Side-chain edits in a minibinder against 3-demethylubiquinone-9 3-methyltransferase

The target, 3-demethylubiquinone-9 3-methyltransferase, has the sequence: MTVIYPYLTFENAKEAMTYYEQDFGAQIIYHEALTKEQAESLGLPVDQLSQTTMRGEIMIAGQKIICADATMGNPQTSTLISILLDFEEEEDKARDLFNRLAKSENQRVTVPFGDWILNNVMGQVVDKYGITWLISANKQG

The starting design is a minibinder of 83 residues: SGERRARFERMYGRLIAFAAQMFGVQDYETYSRLFDAFEAKYAEFLREFPEADLTPEERELLDDIRKGYRGMKKARDHLKAQQ

Co-folded model of the target and the binder:
């Protein structure tokens, strides 16, 4: 079965993974640093390999997301892609995550959590790296 | 009639499709422009389908759009305050 994972790149993915753990309640499930050979081949310093990320994996709301260091420039964000966390019938979980995010200055609330179209509730935040998160659920009767 | 119901479905569907254009928008200027366009279409829908003439099912759909409109307006106002 084919699956899709968001693949996020950061200047320092280890720091980003810690941010998602702290602010989104993410679970870090895998971290692989660059090897010396990989870093040398990329023209990167080899004196703090443990702080590098070849591949990281986090879980947010039961969904896996891949994280890695950007090696060829500064990552840029746009509104072309957003991440929708659809909690379906679990409105309370969607609200709990949104409220957690809204309490921190690290996220900018762009849509306050509340009633939306198609019998949904929805809220929207921009995280500290500029990624847009839509948090939605079916409105419970 | 079948023609009236088809028109209702087309105009309601257009409202839903246009509302979806506001997902992921982060800035007030873009959001406000899209919201103003949605509001104009919503006003047209209300003129074409007065609430007194709606079936119970159609009134439920209208109620959903009203809630969505309020949510969209709240978000527009929130974004304005952040400027």
């Amino acid at each position: 079965m084919t699956v899709i994972y968001p693949y996020l790149t950061f200047e320092n993915a280890k720091e980003a993974m810690t941010y998602y753990e702290q602010d989104f309640g993410a679970q870090i499930i895998y971290h692989e640093a660059l090897t010396k050979e990989q870093a040398e081949s990329l023209g990167l310093p080899v004196d703090q390999l443990s702080q590098t990320t070849m591949r990281g994996e986090i879980m947010i709301a039961g969904q896996k997301i891949i994280c890695a260091d950007a090696t060829m420039g500064n990552p840029q964000t746009s509104t072309l892609i957003s991440i929708l966390l659809d909690f379906e019938e679990e409105e309370d979980k969607a609200r709990d995550l949104f409220n957690r995010l809204a309490k921190s200055e690290n996220q900018r609330v762009t849509v306050p959590f509340g009633d939306w179209i198609l019998n949904n509730v929805m809220g929207q935040v921009v995280d500290k790296y500029g990624i847009t998160w839509l948090i939605s659920a079916n409105k419970q009767g | 009639s079948g023609e009236r119901r088809a028109r209702f479905e087309r105009m309601y569907g257009r409202l839903i499709a246009f509302a979806a254009q506001m997902f992921g928008v982060q800035d007030y200027e873009t959001y406000s422009r899209l919201f103003d366009a949605f509001e104009a279409k919503y006003a047209e829908f209300l003129r074409e389908f007065p609430e007194a003439d709606l079936t119970p099912e159609e009134r439920e759909l209208l109620d959903d759009i009203r809630k969505g409109y309020r949510g969209m307006k709240k978000a527009r106002d929130h974004l304005k305050a952040q400027q």

The site consists mainly of target strands and loops from Arg108 to Leu134. The binder's first helix rests on Ile117 and Leu118, the following loop reaches Trp116, Gln124 and their neighbours, and its third helix runs from Asn119 across to Arg108. Residues numbered above 100 always belong to the target, and edited positions to the binder.

Each mutant is built on and compared with the template, the best design so far. All structures and outcomes here are model predictions, untested by experiment.

(1) F23L replaces a loop phenylalanine that lies against target Trp116, Met122 and Leu134. The mutant ranks higher and becomes the template. Leu23 keeps the same partners, so a smaller aliphatic side chain may simply fit this hydrophobic patch more comfortably.

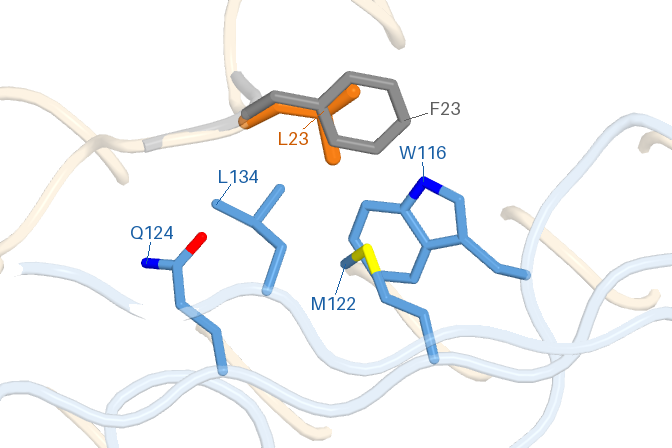
F23L, with the old side chain in gray, the new in orange, and target Trp116, Met122, Gln124 and Leu134 in blue. Here and below, any dashes link polar atoms that lie close in one sampled model; the text counts only contacts that most of the models share.

(2) G24K alters a loop glycine whose backbone hydrogen-bonds to Gln124. Predicted affinity decreases sharply, and Gly24 stays. Lys24 only grazes target Thr79, and the backbone bonds to Gln124 from binder positions 24 and 25 give way to one from Leu23. The loop's shape probably depends on glycine's flexibility.

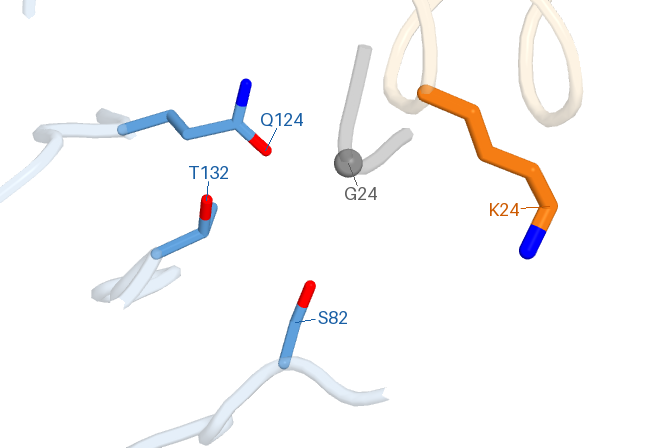
G24K with target Ser82, Gln124 and Thr132.

(3) I16V shortens a first-helix contact with Ile117, while D64L replaces a third-helix aspartate that touches Ile117 and Leu118 and hydrogen-bonds to the backbone of Leu118 and Asn119. The pair comes out far behind in the prediction and is dropped. Val16 reaches Ile117 and Leu118, but Leu64 merely touches Asn119. The lost hydrogen bonds are the likelier cause, although neither edit is isolated.

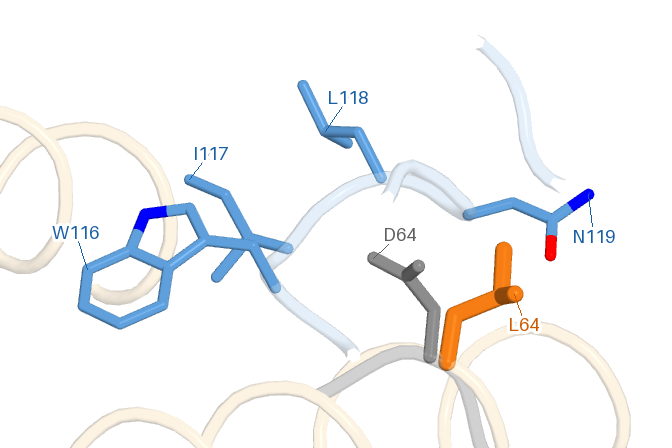
D64L with target Trp116, Ile117, Leu118 and Asn119.

(4) R66E and G71F change the third helix, where Arg66 has no lasting target contact and Gly71 brushes Asp115 and Trp116. The mutant is inferior by the score and is set aside. Glu66 remains free, while Phe71 meets Val111, Gly114, Asp115, Trp116 and Met122. Contacts elsewhere with Pro112, Ile117 and Leu118 are lost, suggesting that the ring displaces its neighbours, though the charge reversal may also matter.

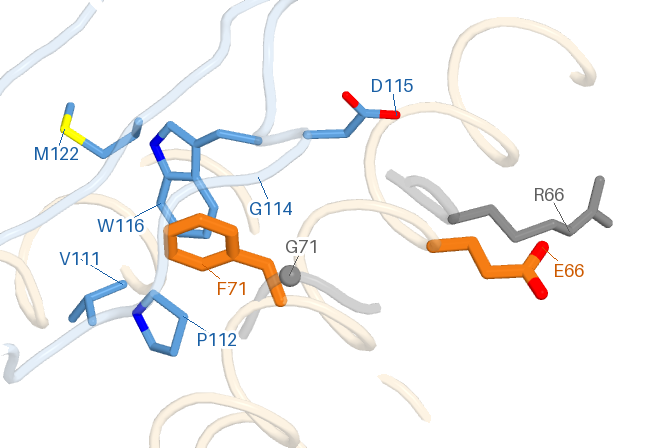
G71F and R66E with target Val111, Gly114, Asp115, Trp116 and Met122.

(5) Q26V replaces a loop glutamine that touches target Thr79 and Val126 and hydrogen-bonds to Thr132 and, through its backbone, Arg108. Predicted affinity increases, and the edit is carried forward. Val26 retains the backbone bond and nestles against Thr110, Val126 and Thr132, whose methyl groups plausibly suit a compact nonpolar partner.

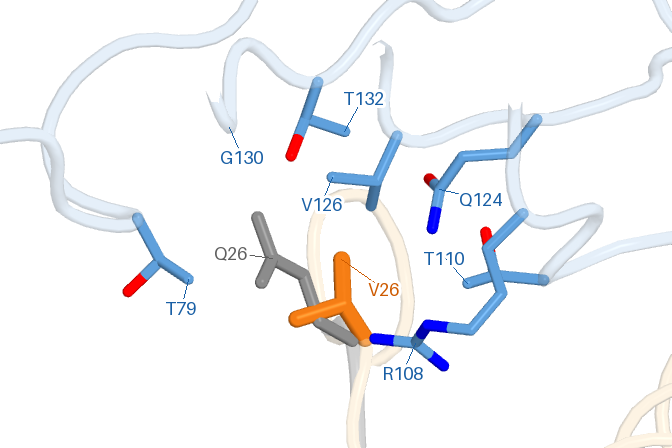
Q26V with target Thr79, Arg108, Thr110, Val126 and Thr132.

(6) H78L changes a third-helix histidine that lies on Val109, Thr110 and Pro112 and hydrogen-bonds to the Val109 backbone. The ranking hardly moves, so the template stands. Leu78 preserves the packing without the bond, which suggests that the bond is dispensable or offset by nonpolar contact.

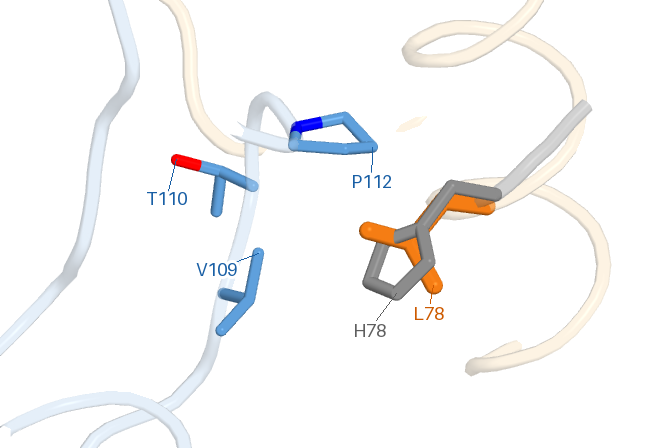
H78L with target Val109, Thr110 and Pro112.

(7) A75L enlarges a third-helix alanine that faces Val111. This mutant ranks far lower and is discarded. It cannot be placed reliably on the target, so its contacts are unknown; the helix probably approaches too closely here to accommodate leucine.

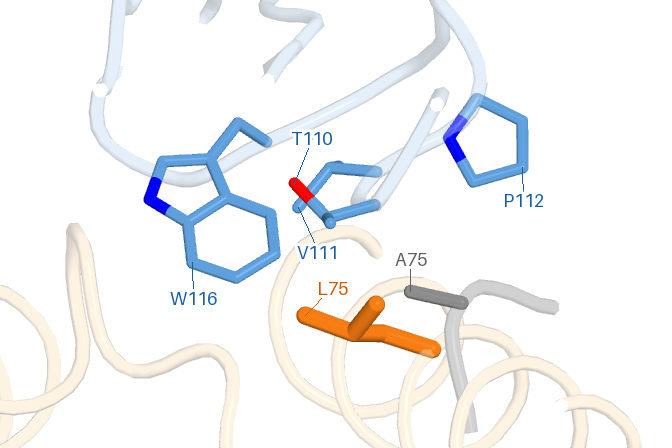
A75L with target Thr110, Val111, Pro112 and Trp116.

(8) Near the binder's C-terminus, Q82M replaces a glutamine that rests on Arg108 and hydrogen-bonds to both it and the Val109 backbone. Predicted affinity decreases, and glutamine is retained. Met82 finds no stable partner, presumably because it cannot reproduce the amide's hydrogen bonds.

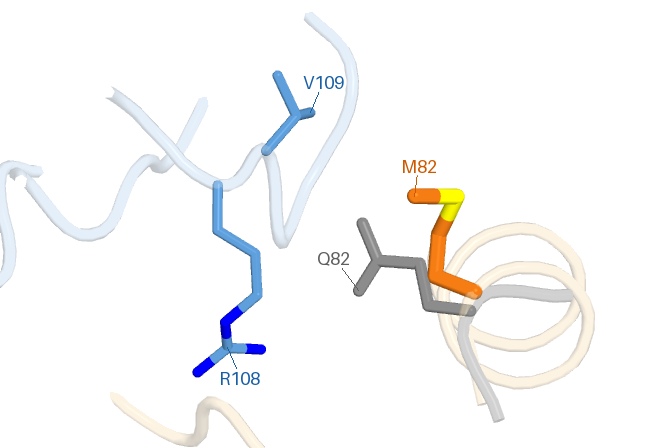
Q82M with target Arg108 and Val109.

(9) A20N changes a first-helix alanine without persistent target contact, and G71N the glycine that skims Asp115 and Trp116. The mutant comes out ahead in the prediction, and both edits enter the template. Asn20 only brushes Ile117, whereas Asn71 touches Gly114 and hydrogen-bonds to the backbone of Pro112 and Asp115. Binder Asp64 also gains a salt bridge to Lys139. Satisfying the target's backbone groups is a plausible explanation, but neither edit can be credited alone.

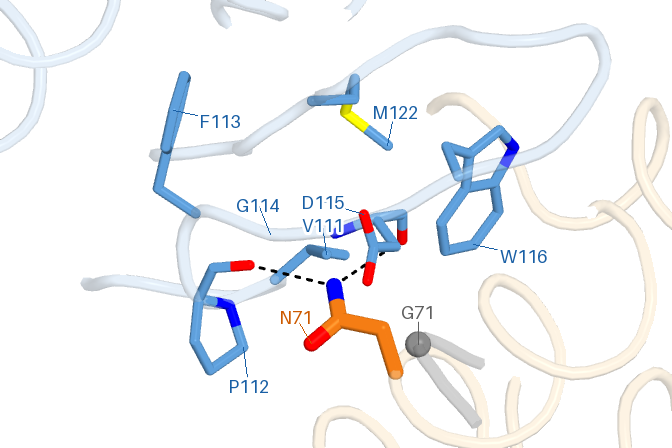
G71N with target Pro112, Gly114, Asp115 and Trp116.

(10) I16V is now paired with H78N. Binder Ile16 touches Ile117 and Leu118, and His78 touches Val109 and Pro112 while bonding to the Val109 backbone. The mutant is about level by the score and is not adopted. Val16 keeps its partners, and Asn78 keeps the bond and the Pro112 contact. Valine's apparent tolerance points to D64L as the main liability in mutant 3.

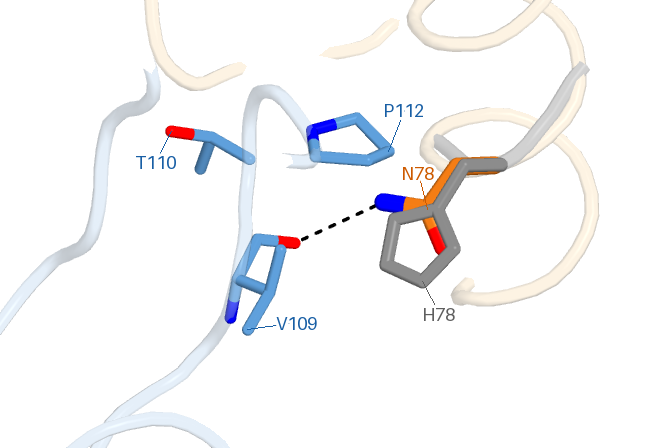
H78N with target Val109, Thr110 and Pro112.

(11) D64K reverses the charge of the aspartate that grips the Ile117 to Asn119 segment and pairs with Lys139. The mutant ranks lower, leaving the template unchanged. Lys64 only touches Asn119. As with leucine, the likely cost is the missing carboxylate, since lysine can neither accept hydrogen bonds from the backbone nor pair with Lys139.

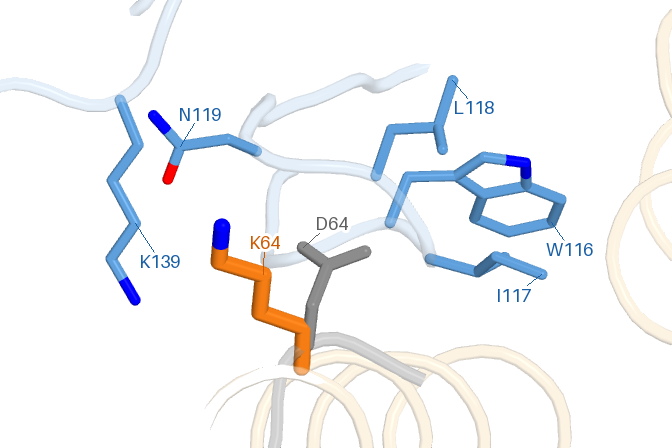
D64K with target Ile117, Leu118, Asn119 and Lys139.

(12) N20F replaces the asparagine that grazes Ile117, and L79S a third-helix leucine resting on Thr110. Predicted affinity decreases steeply, and neither is kept. Phe20 reaches Leu118, but Ser79 disengages, binder Gln82 releases Arg108, and the Asp64 salt bridge disappears. Losing leucine may loosen the end of the helix, although the added ring could share responsibility.

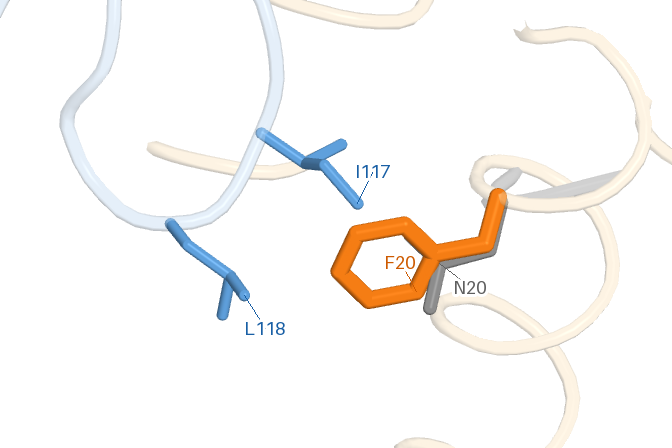
N20F with target Ile117 and Leu118.

(13) M22K and M72Q replace methionines beside Trp116, which Met22 in the first helix touches lightly and Met72 in the third more fully. The mutant comes out behind in the prediction and is dropped. Both new side chains lie against Trp116, but the Asp64 salt bridge is lost. Polar residues may cover the indole less favourably, though the edits' effects cannot be separated.

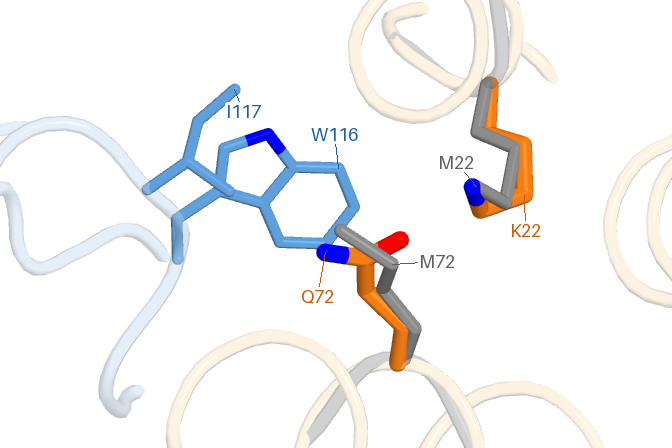
M72Q and M22K with target Trp116 and Ile117.

(14) K41S shortens a second-helix lysine that has no regular partner on the target. Predicted affinity is essentially unchanged, and the template stands. Ser41 likewise stays clear of the target, which probably explains the indifference.

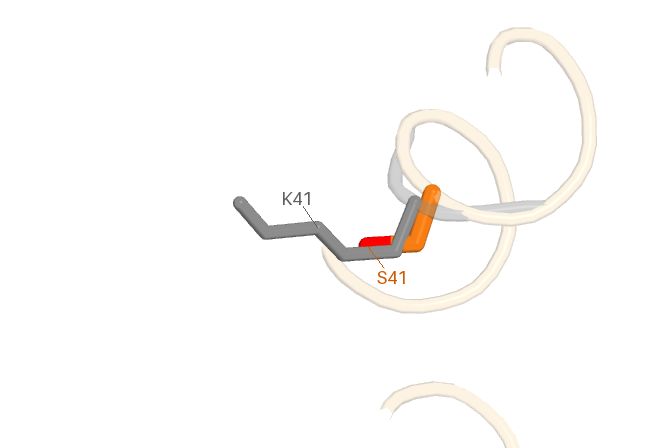
K41S, with no target residue near enough to draw.

(15) R70K exchanges a third-helix arginine that lacks sustained target contact. The mutant ranks about equally and is not carried forward. Lys70 keeps the charge and gains no partner, so little effect would be expected.

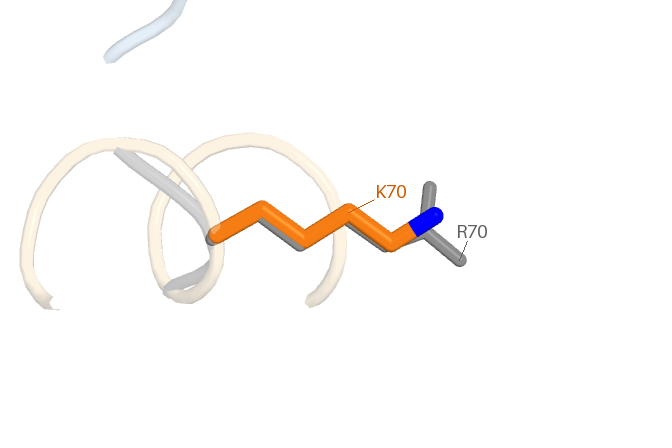
R70K, with no target residue near enough to draw.

(16) Q82R replaces the glutamine bonded to Arg108 and the Val109 backbone. By the score the mutant is inferior, and Gln82 stays. Arg82 trades those bonds for a salt bridge to Glu105, while Asp64 loses its own to Lys139. Together with Q82M, this suggests that the amide's particular bonds matter more than length or charge.

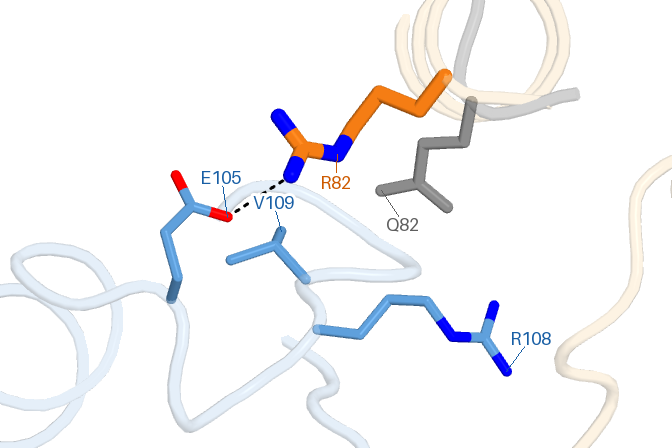
Q82R with target Glu105, Arg108 and Val109.

(17) Y31I changes a second-helix tyrosine in marginal contact with Trp116. The mutant ranks far lower and is rejected. Ile31 makes no lasting target contact, binder Met22 settles against Trp116, and the Asp64 salt bridge is lost. These contacts do not explain so large a fall; tyrosine may support the binder's own fold.

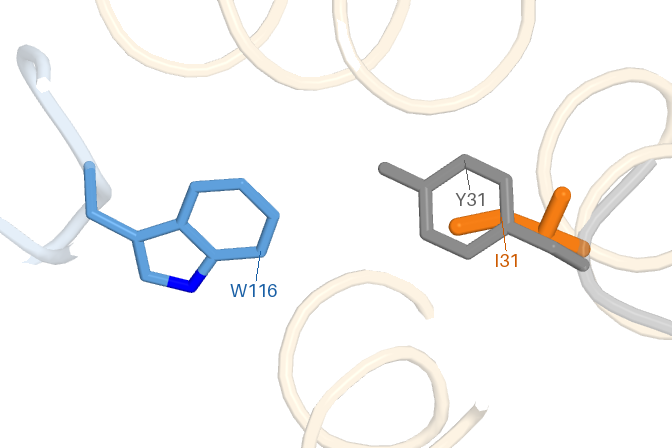
Y31I with target Trp116.

The best design overall is mutant 9, which carries A20N, F23L, Q26V and G71N. It ranks far higher than the starting design, and its interface is predicted with confidence. Its sequence is: SGERRARFERMYGRLIAFANQMLGVVDYETYSRLFDAFEAKYAEFLREFPEADLTPEERELLDDIRKGYRNMKKARDHLKAQQ

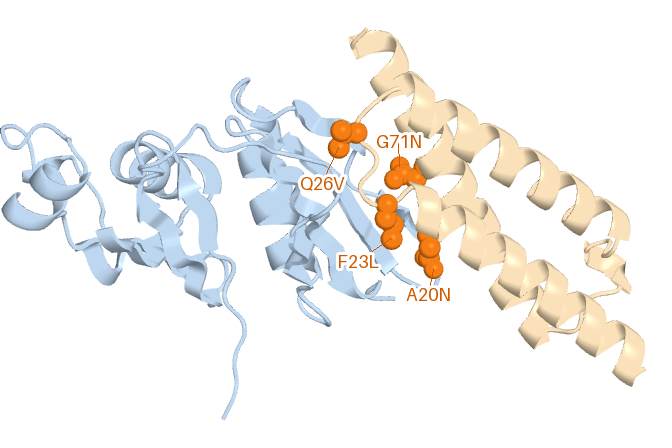
The final complex, with the target pale blue, the binder pale orange, and side chains that differ from the start as orange spheres.

Against this target, the predictions favour compact hydrophobic side chains combined with hydrogen bonds to the target backbone. In the binder loop, that means leucine at 23 against Trp116 and Leu134, glycine at 24 beside Gln124, and valine at 26 against Val126. Binder Ile16 and Ala19 provide nonpolar cover for Ile117. The third helix does best with aspartate at 64, a small alanine at 75 and glutamine at 82. Paired edits give less direct support for asparagines at 20 and 71, methionines at 22 and 72, and leucine at 79.

Binder positions 16, 41, 70 and 78 appear to tolerate the replacements tried. The predictions disfavour lysine at 24, bulk at 75 and probably 71, loss of the hydrogen-bonding groups at 64 or 82, and exchanging Tyr31 for isoleucine.